# A minibinder for the edge of adenosylcobinamide kinase

An arginine stands out at this site on adenosylcobinamide kinase from Bacillota, a charged residue among mostly nonpolar strand and loop positions near the C-terminus. The binder was a helical protein of 76 residues. All structures and outcomes here come from computation, and none has been checked by experiment.

Target sequence: MVLIIGGAYQGKTEAALEIAGKEPDRVMNRVHEWIRGRMEAGADQDEIRDELFAIAEHRKDMIFVADEIGCGIVPVDAFERKYRETAGRILCDLAKQADEVYRVVAGIPGKIKG

Starting binder: SGYMDYFKKEIKKAKNKEELMKVLLAVEDFFAQKTKEGEELMKKEGKSEKDIEEFKKILFEQEKELAKLIFGKMEQ

Modelled complex:
């Protein structure tokens, strides 16, 4: 599978759709928001990781798109700190499994793994 | 500008992908901060939304130029 990361509004979704071509359902957009939603529903890090990897196993040509989490000032709110840590760990694991990883900067995709 | 010359020199000095990635992250941090500080200052000075957007566009194109150089060198 492919992982596409970068800051918000860097053109990641456009890069993903270009790779997907005529198969836009390969794209799982906003994975970082999906992780937040699972945490809000009470899932722990291992459950969320296992769910995400099951998606990747079921469909091996998936393209995951996520904002990079953990830049800037550490949040005061306890949930936001846990989210930052949980999302960071899961996306790191996803990057380790990915065949290719792209970082998108100012609309420019660069392959950083594969 | 001085920071563009600085970053271009850092890209030239980088010897491998790991060093290029460090430069890329520094570029991203710099432009995010410069955009934020510049926008805040322009709003405080009463600059128009059009002027602020033009400022952001200039920074975006500068970051894009550096990203092209970094990713291009990673492909070598």
């Amino acid at each position: 599978m492919v992982l596409i990361i970068g800051g918000a509004y860097q053109g990641k979704t456009e890069a993903a759709l270009e790779i997907a071509g005529k198969e836009p359902d390969r794209v799982m957009n906003r994975v970082h928001e999906w992780i937040r939603g699972r945490m809000e529903a009470g899932a722990d890090q291992d459950e969320i990781r296992d769910e995400l990897f099951a998606i990747a196993e079921h469909r091996k040509d998936m393209i995951f798109v996520a904002d990079e989490i953990g830049c800037g000032i550490v949040p005061v709110d306890a949930f936001e700190r846990k989210y930052r840590e949980t999302a960071g760990r899961i996306l790191c694991d996803l990057a380790k499994q990915a065949d290719e990883v792209y970082r998108v900067v100012a609309g420019i995709p660069g392959k950083i793994k594969g | 500008s001085g920071y563009m010359d600085y970053f271009k020199k850092e890209i030239k000095k980088a010897k491998n992908k790991e060093e290029l990635m460090k430069v890329l992250l520094a570029v991203e941090d710099f432009f995010a901060q410069k955009t934020k500080e510049g926008e805040e200052l322009m709003k405080k000075e009463g600059k128009s939304e059009k002027d602020i957007e033009e400022f952001k566009k200039i920074l975006f194109e500068q970051e894009k130029e550096l990203a092209k150089l970094i990713f291009g060198k990673m492909e070598q």

In the starting model, the binder's helix 2 faced the arginine, R103, and the target's V105, while helix 3 lay along the target from V105 to G110. Each mutant carried one substitution and was compared with the working design, the best found up to that point.

## Helix 3 along the nonpolar stretch

K68Y replaced a binder lysine that packed against the target's I108. The mutant scored below the working design. The tyrosine kept no stable contact with the target, perhaps because a rigid ring could not follow the path of the flexible, charged lysine.

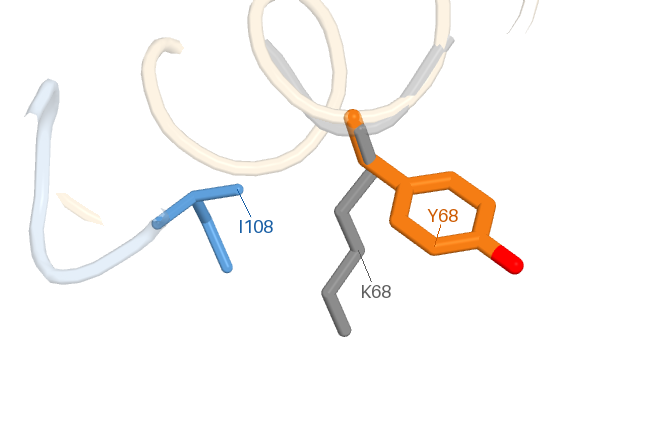
Binder substitution K68Y near I108, with the old side chain in gray, the new one in orange and target residues in blue, as in all the close-ups. Each close-up shows one of several predicted models, with close polar atoms joined by dashes; the description keeps to bonds found in a majority of the models.

F71Y added a hydroxyl to the binder ring that covered the target's V105, I108, P109 and G110. It scored far below the working design, and the complex could not be modelled with confidence. A polar tip may have been costly on this nonpolar patch.

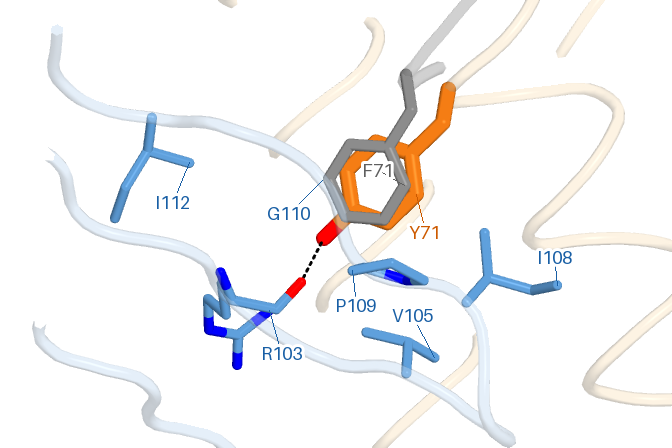
F71Y with target residues R103, V105, I108, P109, G110 and I112.

The binder's E63 lay against the target's V105 and A106. E63F, which made it aromatic, scored far below the working design. No reliable binding arrangement emerged, suggesting that nonpolar neighbours did not guarantee room for a ring, or that the acid itself mattered.

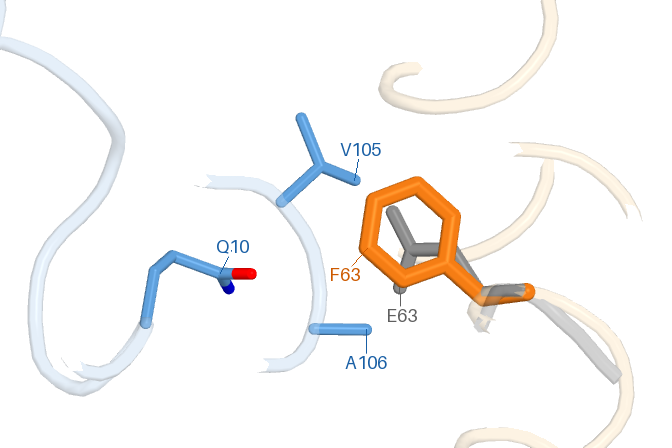
E63F laid onto the earlier design's pose, with target residues Q10, V105 and A106.

F60I exchanged the binder ring resting on the target's A106 for a smaller, branched side chain. The mutant scored about level with the working design and was not adopted. Isoleucine only grazed A106, so staying nonpolar was apparently enough to hold the result.

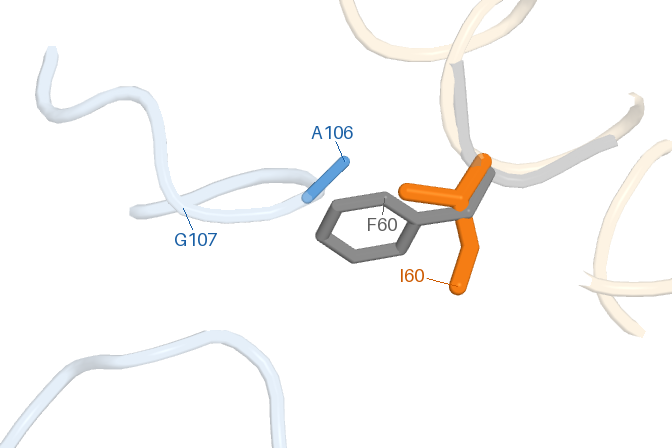
F60I with target residues A106 and G107.

A67V enlarged the binder alanine that sat against the target's V105. This mutant scored far below the working design and had no dependable placement on the target. The extra methyl groups probably crowded a close approach, and valine also suits a helix less well.

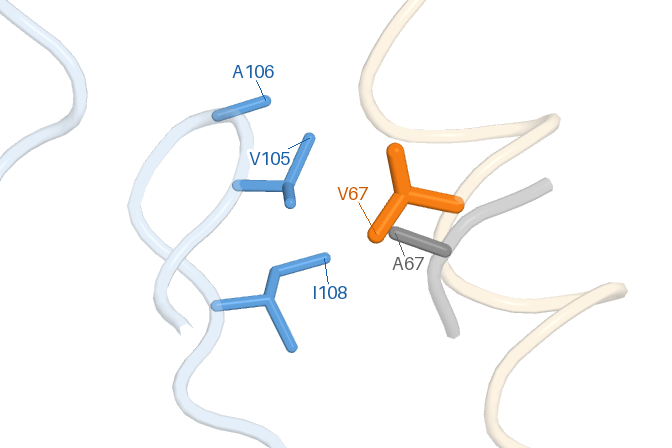
A67V with target residues V105, A106 and I108.

With K68R, the binder lysine on the target's I108 became another long, basic residue. The two designs scored much alike, and lysine stayed. Arginine still lay against I108, consistent with its similar carbon stem and positive charge.

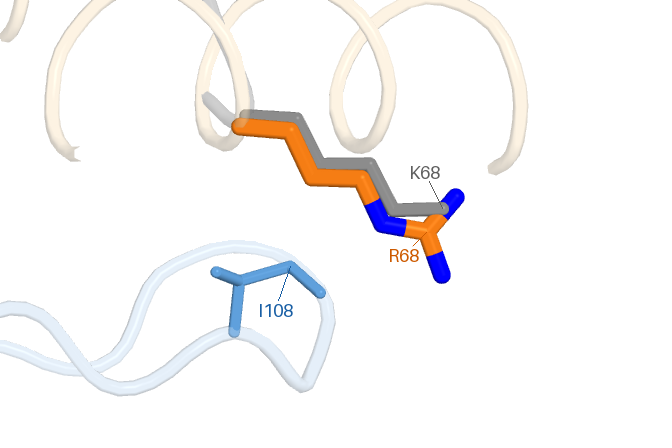
K68R with target residue I108.

## The arginine and the flanks of the site

L25Y altered a leucine in the binder's helix 2 that only brushed the target's R103. It scored above the working design and took its place. The tyrosine packed against R103, and its flat ring probably gave the long arginine side chain a better surface to rest on.

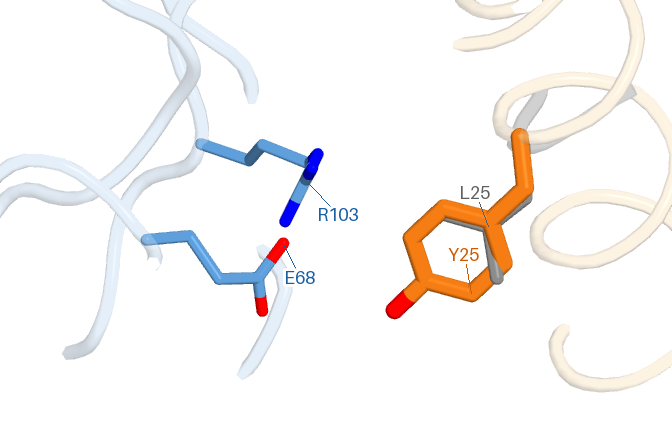
L25Y with target residues E68 and R103.

F71M put a flexible, nonpolar chain in place of the binder ring spanning the target's V105 and I108 to G110. The result scored far below the working design, which now carried Y25. The binder's position became uncertain, implying that the patch needed phenylalanine's shape as well as its nonpolar character.

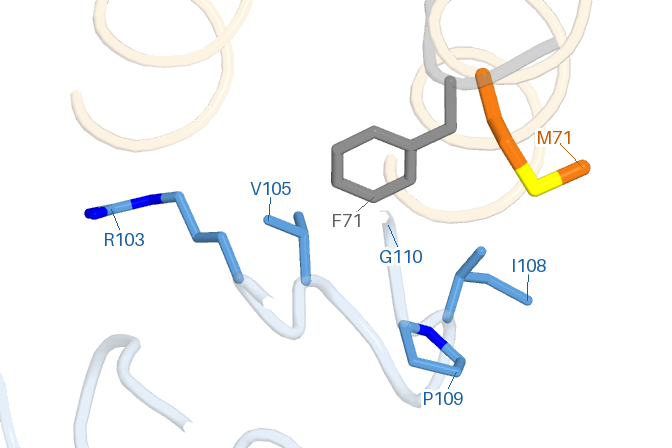
F71M laid onto the earlier design's pose, with target residues R103, V105, I108, P109 and G110.

The binder's E28 formed a salt bridge with the target's R103 and also touched V105. E28M removed its charge and scored far below the working design. No trustworthy complex was predicted. Methionine has a similar reach but cannot pair with arginine, making the missing salt bridge the likely cause.

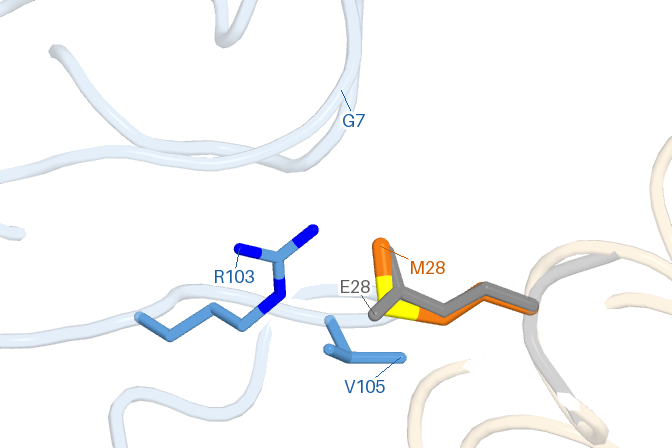
E28M laid onto the earlier design's pose, with target residues G7, R103 and V105.

F60K brought a positive charge to the binder position that rested on the target's A106. It scored far below the working design. Lysine still reached A106, but across the interface the binder's M21 lost a contact it had by then made with the target's I112. Since isoleucine had been tolerated, the charge may have been the problem, unsettling the wider fit.

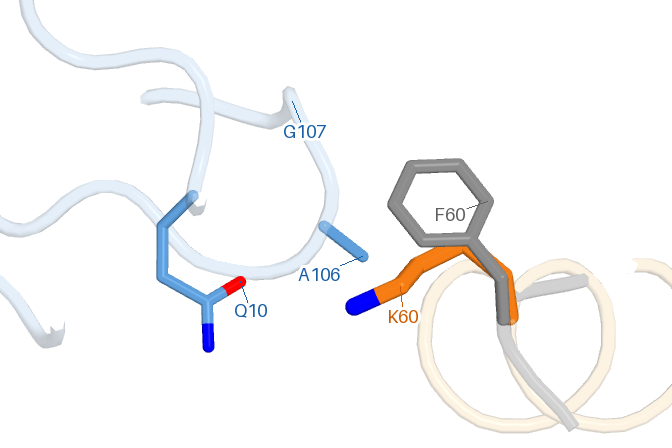
F60K with target residues Q10, A106 and G107.

Y25R swapped the binder tyrosine lying on the target's R103 for an arginine. The mutant scored below the working design. The new residue formed a salt bridge with the target's E68 and no longer packed on R103. That ion pair apparently did not repay the lost packing, and the nearby like charge of R103 may have added a cost.

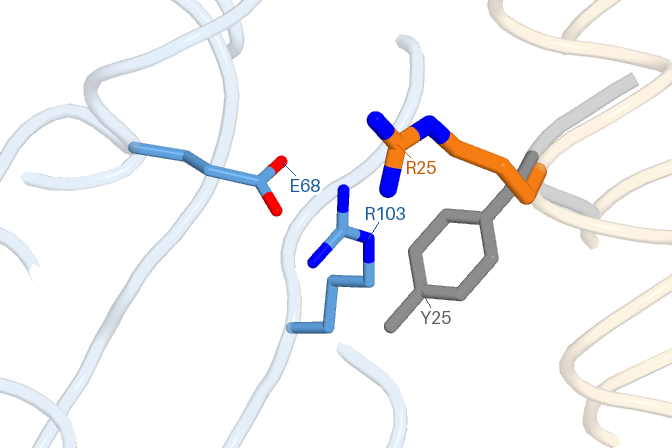
Y25R with target residues E68 and R103.

F60W enlarged the binder ring on the target's A106. Scoring above the working design, it was carried forward alongside Y25. Tryptophan touched both A106 and G107, and its broad face probably covered more of a loop whose small residues leave the backbone accessible.

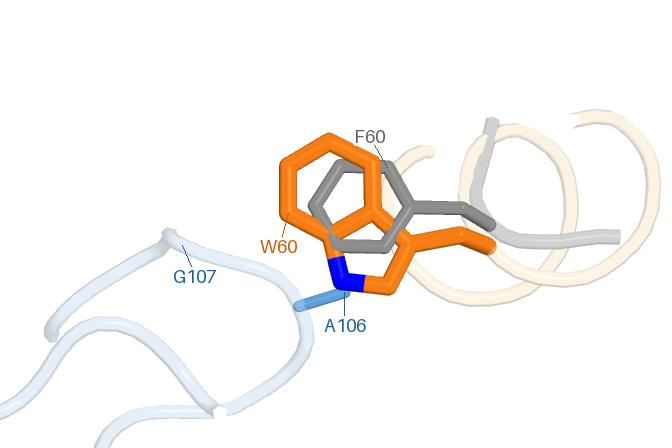
F60W with target residues A106 and G107.

Y25F removed only the hydroxyl from the binder tyrosine against the target's R103. It scored below the working design, even though phenylalanine still packed on R103. The hydroxyl therefore seemed to contribute, but the contacts did not show how.

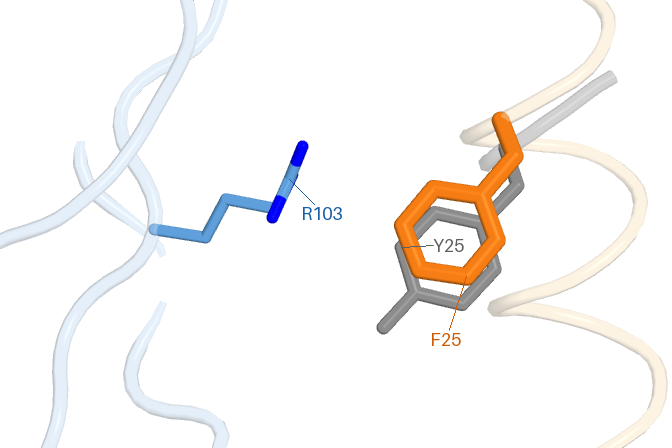
Y25F with target residue R103.

K68M replaced the binder lysine on the target's I108 with an uncharged chain of similar shape. The mutant scored far below the working design. Methionine kept the I108 contact, so packing did not explain the drop. Lysine and arginine had both outdone tyrosine and methionine, which suggested a role for positive charge, although no charged partner was evident.

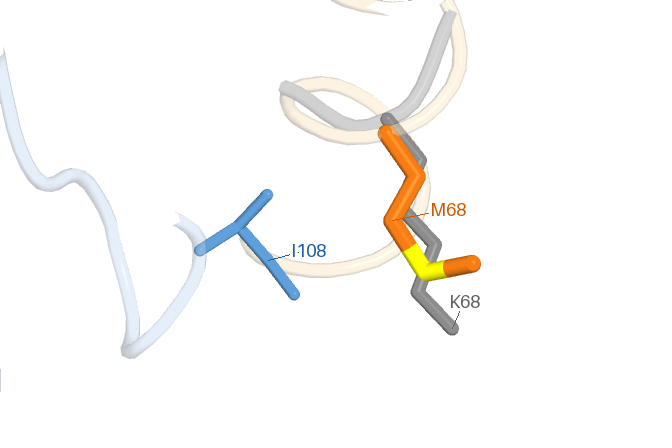
K68M with target residue I108.

M21L made a conservative change to the binder methionine touching the target's I112. The designs scored roughly the same, and methionine was retained. Leucine met I112 too, so either nonpolar side chain seemed adequate at this edge.

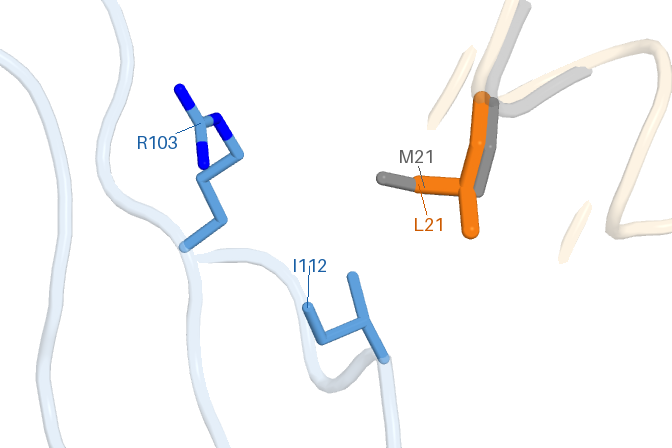
M21L with target residues R103 and I112.

## Around the central valine and isoleucine

E28W placed a large aromatic residue where the binder's glutamate paired with the target's R103 and touched V105. It scored far below the working design, without a credible placement for the binder. Tryptophan can stack on arginine, but like methionine it lacked the negative charge this position appeared to need.

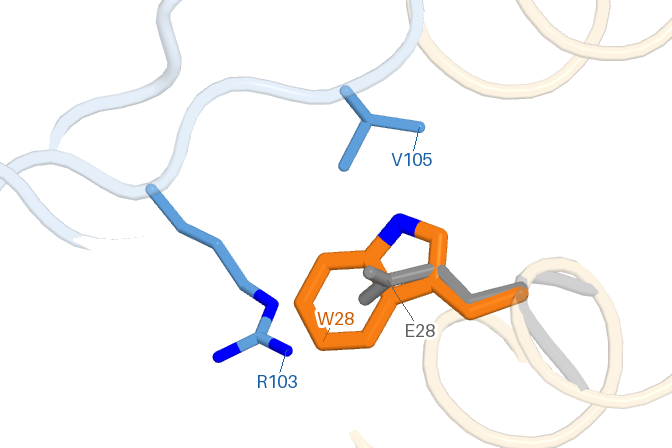
E28W laid onto the earlier design's pose, with target residues R103 and V105.

F71N traded the binder ring over the target's V105, I108, P109 and G110 for a short amide. This mutant scored far below the working design, and its binding arrangement was left unresolved. Asparagine was probably too small and polar for the patch. Together with tyrosine and methionine, it pointed to a need for a flat, wholly nonpolar side chain.

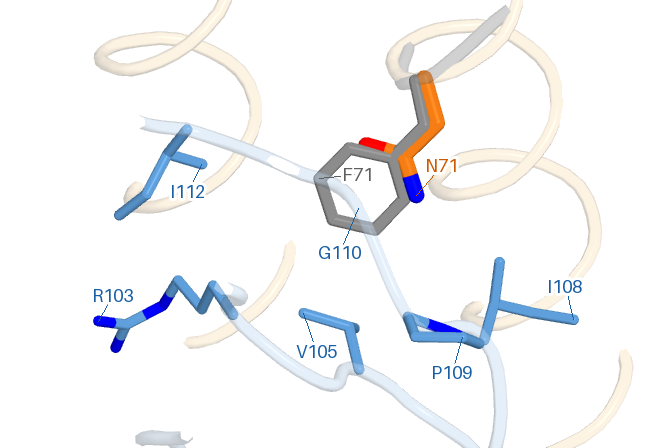
F71N with target residues R103, V105, I108, P109, G110 and I112.

E63R reversed the charge of the binder glutamate beside the target's V105 and A106. It scored far below the working design. Yet arginine kept both contacts and added a hydrogen bond to the target's Q10, while the binder's W60 gained packing on the target's Y9. These contacts did not account for the outcome. As with phenylalanine, greater bulk or loss of the acid may have been responsible.

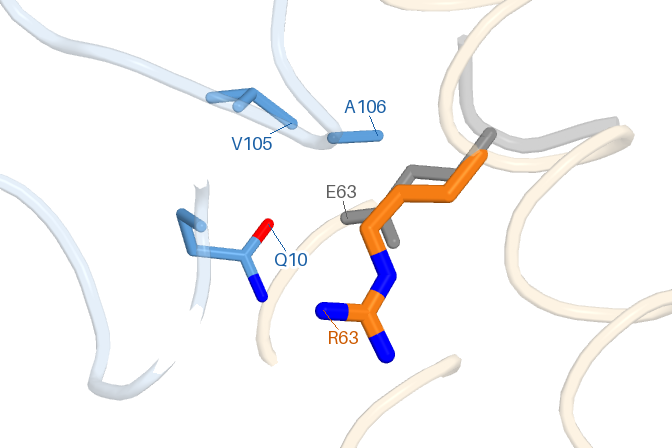
E63R with target residues Q10, V105 and A106.

K64A shortened a binder lysine that lay against the target's I108. The mutant scored above its parent and became the working design. Alanine still touched I108, and the binder's F71 gained a contact with the target's R103. Removing the long, charged chain may have let helix 3 settle more snugly, helped by alanine's preference for helices.

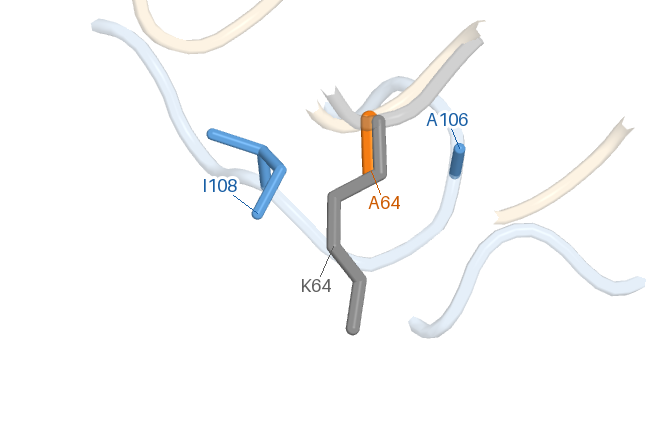
K64A with target residues A106 and I108.

## The interface as a whole

The best design overall carried L25Y+F60W+K64A. It scored far above the starting binder, and its interface was predicted with confidence.

Final binder: SGYMDYFKKEIKKAKNKEELMKVLYAVEDFFAQKTKEGEELMKKEGKSEKDIEEFKKILWEQEAELAKLIFGKMEQ

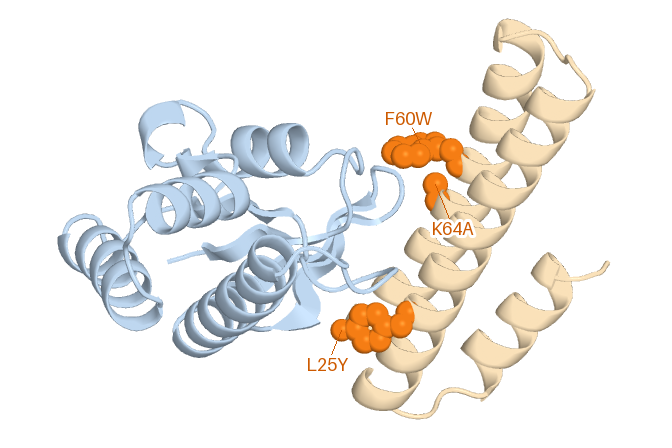
The whole final complex, with the target in pale blue, the binder in pale orange and the side chains that differ from the start as orange spheres.

In this model, the binder's Y25, E28 and F71 surrounded the target's R103, while its L24, E28, E63 and A67 met V105. The binder's W60 reached the target's Y9, Q10 and A106. At the other flank, the binder's K17 and M21 packed on the target's I112, with K17 also hydrogen bonding to its backbone.

Against the target's R103, the predictions favored glutamate at binder position 28 for the salt bridge and tyrosine at 25 for packing. Over the target's I108, P109 and G110, they favored phenylalanine at binder position 71, where every replacement fared far worse. They preferred alanine at binder positions 64 and 67, close to the target's I108 and V105, and a nonpolar residue at 60, with tryptophan the best of those tried. Glutamate remained the choice at 63, lysine or arginine suited 68, and methionine or leucine served at 21.

The predictions argued against removing the acids at binder positions 28 and 63, adding bulk at 67, placing a positive charge at 25 or 60, or neutralizing 68. A new salt bridge or hydrogen bond did not by itself improve a design. The favored binder kept its charge pair with the arginine, with rings where the target offered room and small side chains where the helix passed close.